Antibody variants against the B5 domain of a phenylalanine--tRNA ligase

The surface covered by this antibody Fv combines an N-terminal loop, neighbouring loops and parts of helices, and it is rich in acidic side chains interspersed with phenylalanines. It belongs to the B5 domain of the phenylalanine--tRNA ligase beta subunit from Mesomycoplasma hyopneumoniae.

Target sequence: SKKTFLDLNYNELKEILGLELSQEDISKTNLILEKIGYNFDNTSFSPPFYRVDIEFFADYAADFLRFYGLEKLKD

Starting design: VH: EVQLVQSGAEVKKPGASVKVSCKASGYTFTRLPIHWVRQAPGQGLEWIGGIRPSDGETKYRRKFQGRVTMTADTSTSTVYMELSSLRSEDTAVYYCTRGFASSFYSPFFYWGQGTLVTVSS VL: DVQVTQSPSSLSASVGDRVTITCRSSQSLLDSDGKNYLSWYLHKPGKAPQLLIYGASNRASGVPDRFSGSGSGTDFTLTISSLQPEDFATYYCLQFYDDVHTFGQGTKVEIK

This is the structural model for those sequences.
Amino acid sequence: SKKTFLDLNYNELKEILGLELSQEDISKTNLILEKIGYNFDNTSFSPPFYRVDIEFFADYAADFLRFYGLEKLKD
Amino acid sequence: EVQLVQSGAEVKKPGASVKVSCKASGYTFTRLPIHWVRQAPGQGLEWIGGIRPSDGETKYRRKFQGRVTMTADTSTSTVYMELSSLRSEDTAVYYCTRGFASSFYSPFFYWGQGTLVTVSS
Amino acid sequence: DVQVTQSPSSLSASVGDRVTITCRSSQSLLDSDGKNYLSWYLHKPGKAPQLLIYGASNRASGVPDRFSGSGSGTDFTLTISSLQPEDFATYYCLQFYDDVHTFGQGTKVEIK
Repeated sequence: SKKTFLDLNYNELKEILGLELSQEDISKTNLILEKIGYNFDNTSFSPPFYRVDIEFFADYAADFLRFYGLEKLKD
Repeated sequence: EVQLVQSGAEVKKPGASVKVSCKASGYTFTRLPIHWVRQAPGQGLEWIGGIRPSDGETKYRRKFQGRVTMTADTSTSTVYMELSSLRSEDTAVYYCTRGFASSFYSPFFYWGQGTLVTVSS
Repeated sequence: DVQVTQSPSSLSASVGDRVTITCRSSQSLLDSDGKNYLSWYLHKPGKAPQLLIYGASNRASGVPDRFSGSGSGTDFTLTISSLQPEDFATYYCLQFYDDVHTFGQGTKVEIK
């Protein structure tokens, strides 16, 4: 089966979410996303194979916000 | 930074062929399709087709099937669009463009600078 | 093929005006996951087209917040909330739902 790749742009992520995200914020949240099946490199990412609803960059941004928000609530 | 750099302007006679190149940089070339869009003078934008370099799969608008061939050279990260049997109505600016997904079903985020092809007798 | 039709074909407006442009598709562009396969572009003579909106309503990176998209299925709208001098351009919608992609015929926005 072919691997699905989507373009990765962290400036777009910050714009969509309206948040000032540090490199650490992004890395921490992406590490959590990797545990559920995301794969990242410098220019692209692959969503989990079972997430057929991750089709646009905005879909990744929504997942990012969910896990980023949950981590902030634990503080 | 993602860049798409196209070959220079071409002047052709009716019946000839033209081959326009699009050199990609700043990403993994084989992962994402490159598409071609043109605009004839006084006309709107027109999608021609696209190619995914990883497997060579192409999609062409029916209007162009039989006259267009898209190829990819992974060693130079370059896509070529060849349009044959040129007519005056093929005079246009031709753009290469790239989406943001490995699927052909993607909007066009990055664009080349455009290549003017003039077909005149 | 899926056809998309824009309205109006052209318009004249003043700086500061609210501008709306519509795009109607011959088939629904909404997929089973709730995504609309429609995008909006700005195009100025001598420059490459610029993506403004994707997925009907998602603003692309670097696009000012005066641009917004709405609609679903077959009817879509691009809105410029307060027209600026640099917004003088031709605007296109693009459907990318099926194997081929189809641009609307364009809407030319002229500044009075």

All structures and binding effects described here are predicted by computation, not measured in a laboratory. Heavy- and light-chain residues carry the prefixes H: and L:, and target residues carry none. Numbering is sequential along each chain and follows no antibody scheme. Each variant is made from, and compared with, the best design so far, called the parent.

(1) The first edit is S to W at position H:102 in CDR-H3, where the serine rests against F5 and hydrogen-bonds to its backbone through both main chain and side chain. Computed binding goes down. The variant cannot be placed reliably on the target, so its contacts are unknown; tryptophan may be hard to accommodate so near the target's backbone.

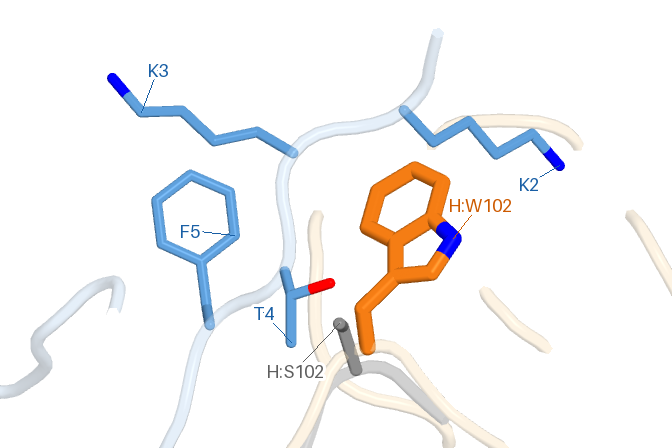
S to W at position H:102, overlaid on the parent's pose, with the old side chain in gray, the new one in orange and target residues K2, K3, T4 and F5 in blue. Only one of the repeated predictions is pictured each time, with dashes for its possible hydrogen bonds; the text counts only contacts that most of the models share.

(2) This variant combines S to Y at position H:102, beside F5, with Y to H at position L:37 in CDR-L1, where the tyrosine hydrogen-bonds to E55 and lies against F56. It scores about level with the parent, which is retained. H:Y102 keeps the backbone pairing and packing with F5, and L:H37 keeps the bond to E55 but not the F56 contact. Elsewhere, added packing by H:F100 and L:K35 may offset the loss of the salt bridge from H:D55 to K2. A ring can evidently fit at H:102, at least in this combination.

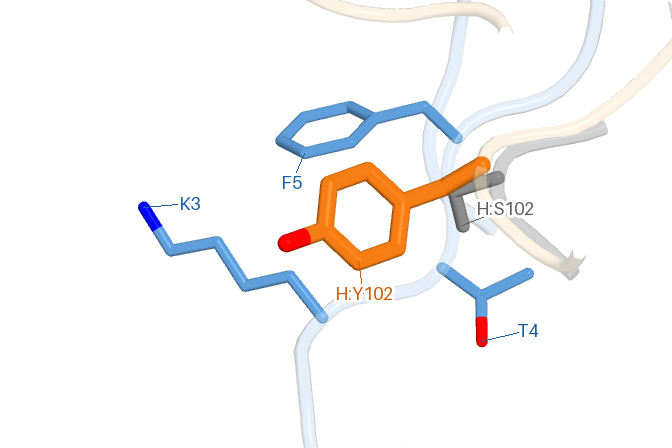
S to Y at position H:102, beside target residues K3, T4 and F5.

(3) The light chain receives N to D at position L:36, which only grazes F56, and N to D at position L:58, a CDR-L2 residue lying against A58. The variant scores below the parent and has no dependable bound structure. Added negative charge plausibly suits this acidic surface poorly, although the two edits cannot be separated.

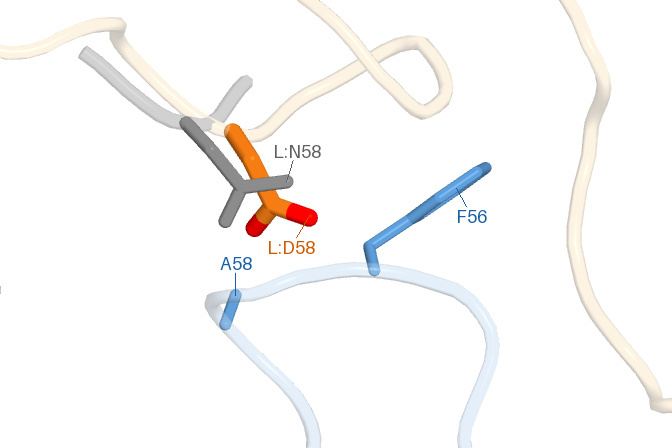
N to D at position L:58, with target residues F56 and A58.

(4) In CDR-H3, R to H at position H:98 accompanies F to R at position H:100. The original arginine forms a salt bridge with D7, while the phenylalanine pairs with the backbone of D7 and contacts D7 and F56. Computed binding goes down, and the placement of the Fv becomes uncertain. Loss of the salt bridge is a reasonable suspect, but a long, charged residue at H:100 could also be responsible.

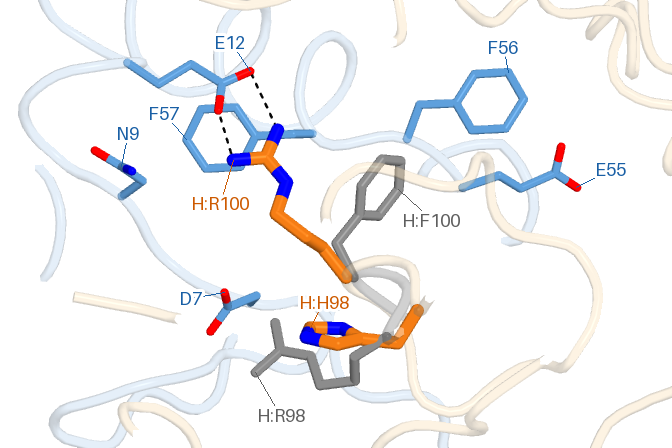
R to H at position H:98 and F to R at position H:100, among target residues D7, N9, E12, E55, F56 and F57.

(5) The serine that bonds to the F5 backbone is edited alone, S to F at position H:102. This variant scores below the parent, and no trustworthy complex emerges. Losing the serine hydroxyl may hurt both this variant and the tryptophan one. Bulk alone is an incomplete explanation, since tyrosine is tolerated alongside L:H37.

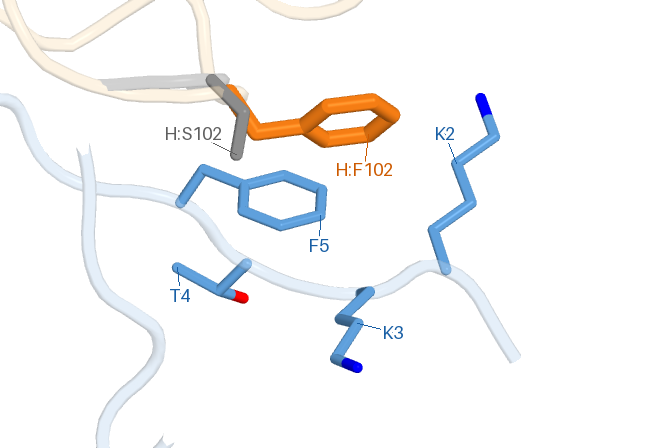
S to F at position H:102, overlaid on the parent's pose beside target residues K2 to F5.

(6) The next edit is F to T at position H:100, replacing the ring that lies against D7 and F56. Computed binding goes up sharply, and the variant becomes the parent. Threonine keeps the backbone hydrogen bond to D7 and gives up the ring's packing, while H:A101 now meets L6, L:K35 meets D53 and L:Y37 packs against E55. The smaller residue probably lets the surrounding loops settle more closely onto the target.

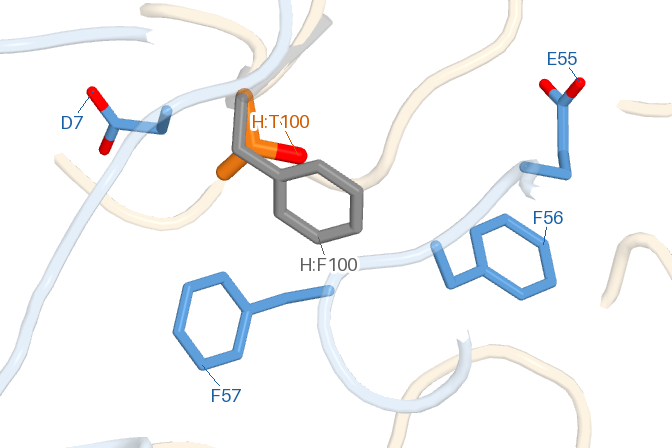
F to T at position H:100, with target residues D7, E55, F56 and F57.

(7) T to H at position H:28 alters a CDR-H1 residue that just brushes T43, and D to Y at position L:33 alters a CDR-L1 carboxylate close to E55. The pair scores above the parent and is carried forward. L:Y33 spreads across V52, D53 and E55, whereas H:H28 only skims D41 and T43. Exchanging charge repulsion for packing is the likelier source of the gain, though neither edit is tested alone and L:D31 now sits near E55.

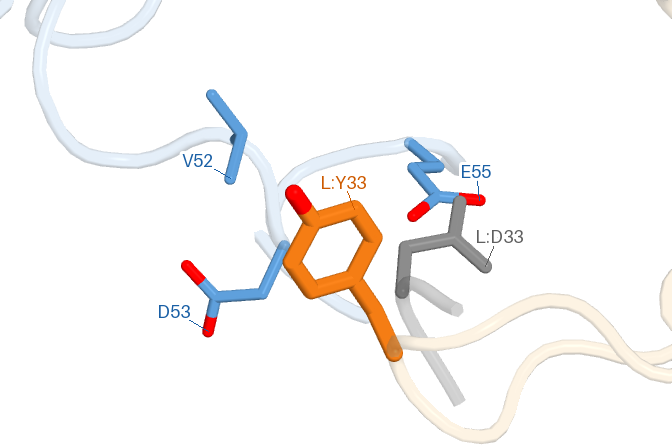
D to Y at position L:33, with target residues V52, D53 and E55.

(8) Y to F at position L:37 removes the hydroxyl that bonds to E55, and N to S at position L:58 shortens the side chain against A58. Computed binding is essentially unchanged, so the parent stays. L:F37 packs against E55 and F56, L:S58 hardly reaches A58, and L:Y33 loses contact with E55. The hydroxyl at L:37 appears dispensable, perhaps because ring packing compensates.

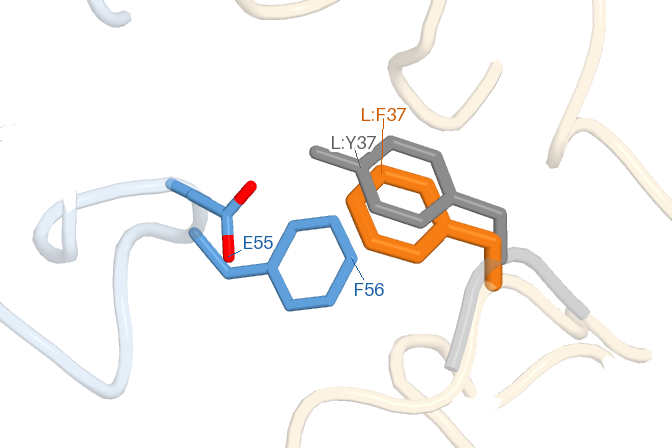
Y to F at position L:37, beside target residues E55 and F56.

(9) Here T to F at position H:100, next to D7, is combined with Y to N at position L:33, where the ring covers V52, D53 and E55. The result scores below the parent. L:N33 hydrogen-bonds to E55 and the V52 backbone, and H:F100 regains F56, but packing is lost between H:A101 and L6 and between L:K35 and D59. In light of variant 6, the phenylalanine is the probable cause, which leaves the value of the asparagine unresolved.

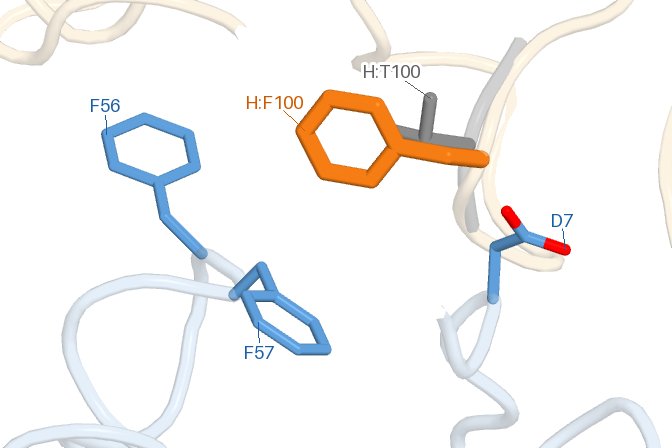
T to F at position H:100, with target residues D7, F56 and F57.

(10) Y to K at position L:37 replaces the tyrosine contacting E55 and F56, while R to K at position L:59 changes a CDR-L2 residue at the fringe of E12. Computed binding goes up, and both edits pass into the parent. L:K37 forms a salt bridge with E55 and still lies against F56, whereas L:K59 remains peripheral. H:L32 gains contact with F5 and H:P107 with F56, as H:T100, H:A101 and L:Y33 shed some packing. Lysine seems well matched to L:37, offering a charge to the acid and a hydrocarbon stem to the ring, but its share of the gain is not isolated.

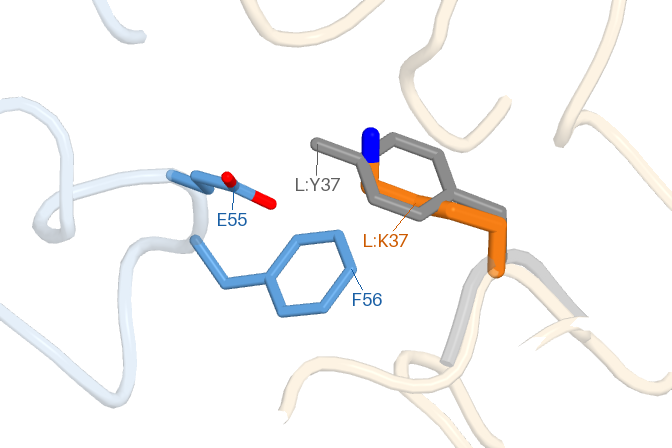
Y to K at position L:37, beside target residues E55 and F56.

(11) The heavy chain receives R to Y at position H:31 and P to L at position H:107. The CDR-H1 arginine forms a salt bridge with D41, hydrogen-bonds to S44 and rests on F5, and the CDR-H3 proline touches F56. The variant scores far below the parent. H:Y31 packs against F5 and S44 without either polar interaction, H:L107 still touches F56, and H:L32 leaves F5. Losing the arginine's polar contacts is the most likely explanation, although replacing proline could also disturb CDR-H3.

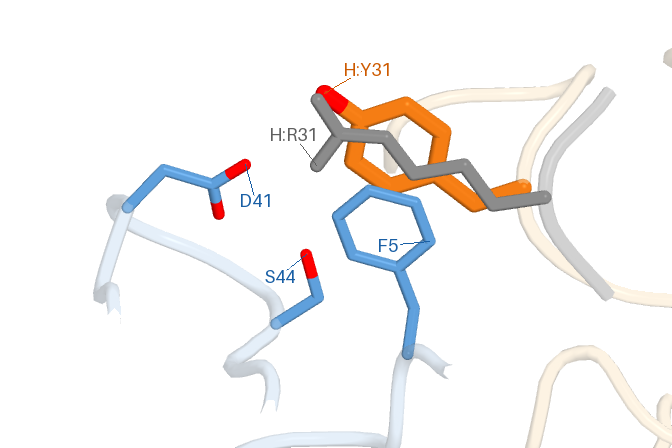
R to Y at position H:31, with target residues F5, D41 and S44.

(12) Y to T at position H:27 changes a CDR-H1 residue that has only marginal contact with T43. Computed binding goes down. The threonine packs against T43, and both it and H:H28 hydrogen-bond to that residue, while H:L32 loses F5. The contacts do not readily explain the decline; the tyrosine may help hold the loop in shape.

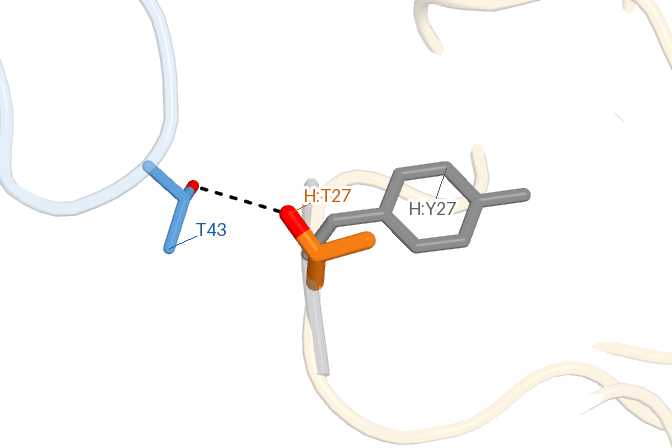
Y to T at position H:27, beside target residue T43.

(13) In the light-chain framework, Y to F at position L:54 edits a residue that lies against F56 and A58 and hydrogen-bonds to E12 and the A58 backbone. Computed binding goes down steeply. Phenylalanine retains only the F56 contact. Because the residues differ by just a hydroxyl, its hydrogen bonds appear to be a major anchor.

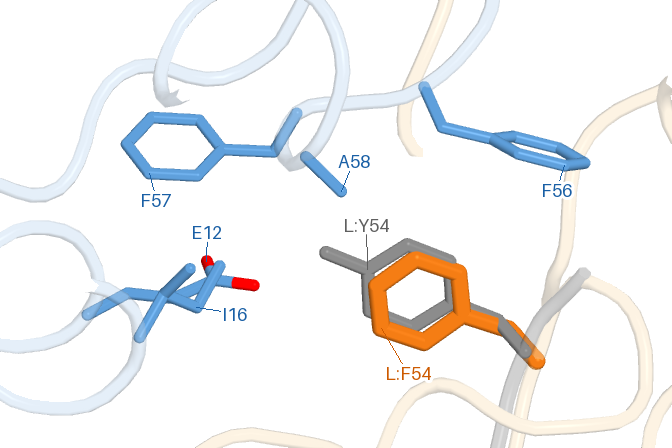
Y to F at position L:54, among target residues E12, I16, F56, F57 and A58.

(14) T to F at position H:100 is now made alone, at a threonine whose contact is the backbone bond to D7. The variant scores below the parent. That bond survives and the ring packs against D7 and F56, but H:L32 loses F5 and H:P107 loses F56. As variants 6 and 9 suggest, the ring seems to make its contacts at the expense of other binder residues.

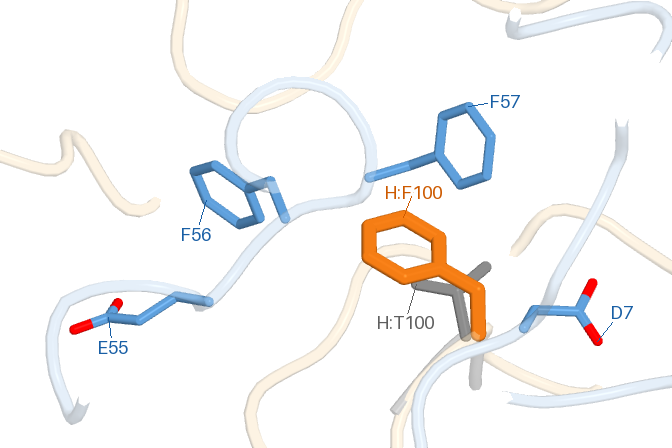
T to F at position H:100, with target residues D7, E55, F56 and F57.

(15) A to D at position H:101 replaces a CDR-H3 alanine that lightly touches F5 and L6. Relative to the parent, computed binding goes down. The aspartate packs against L6, and H:L32 again loses F5. Partly burying a carboxylate against an acidic surface probably costs more than the new packing returns.

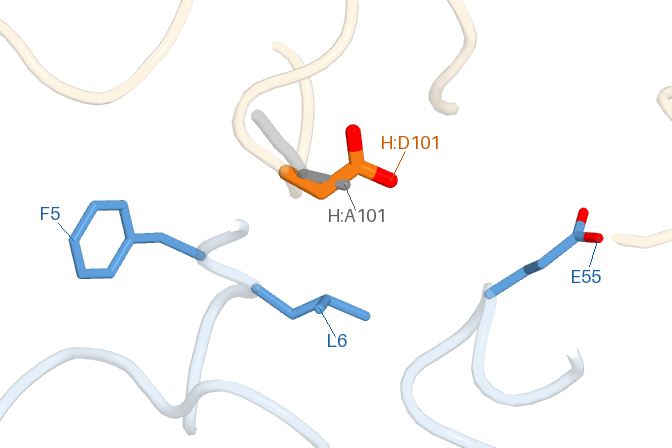
A to D at position H:101, with target residues F5, L6 and E55.

The best design overall is variant 10, whose computed binding is far above that of the starting design. It carries T to H at position H:28, F to T at position H:100, D to Y at position L:33, Y to K at position L:37 and R to K at position L:59. Its interface is predicted with confidence and includes a hydrogen bond from H:H28 to D41.

Final design: VH: EVQLVQSGAEVKKPGASVKVSCKASGYHFTRLPIHWVRQAPGQGLEWIGGIRPSDGETKYRRKFQGRVTMTADTSTSTVYMELSSLRSEDTAVYYCTRGTASSFYSPFFYWGQGTLVTVSS VL: DVQVTQSPSSLSASVGDRVTITCRSSQSLLDSYGKNKLSWYLHKPGKAPQLLIYGASNKASGVPDRFSGSGSGTDFTLTISSLQPEDFATYYCLQFYDDVHTFGQGTKVEIK

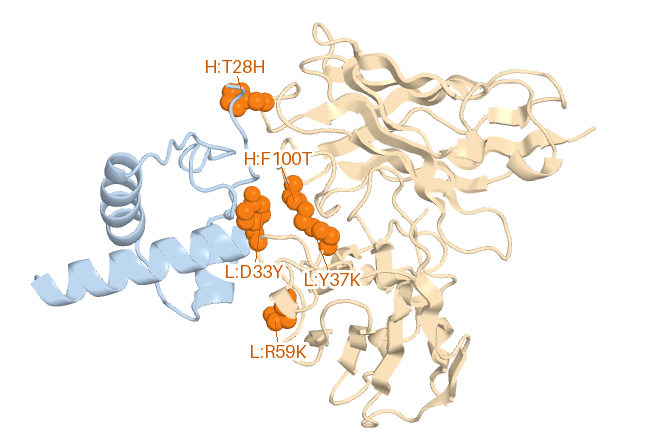
The whole final complex, with the target in pale blue, the binder in pale orange and the side chains that differ from the start as orange spheres.

The predictions favor a binder that answers this target's acids with positive charges and hydrogen-bond donors while packing around F5 and F56. The clearest preferences, each shown by a single edit, are tyrosine at L:54, whose hydroxyl reaches E12 and A58, and a compact threonine at H:100, whose backbone pairs with D7. Serine at H:102 bonds to the F5 backbone, and alanine at H:101 and tyrosine at H:27 are also worth keeping. Paired edits lend less direct support to arginine at H:31 for D41, arginine at H:98 for D7, lysine at L:37 for E55 and tyrosine at L:33 over V52 and D53. The predictions disfavor new carboxylates at the interface, phenylalanine at H:100, phenylalanine or tryptophan at H:102, and giving up the polar anchors at H:31 and L:54 for packing alone.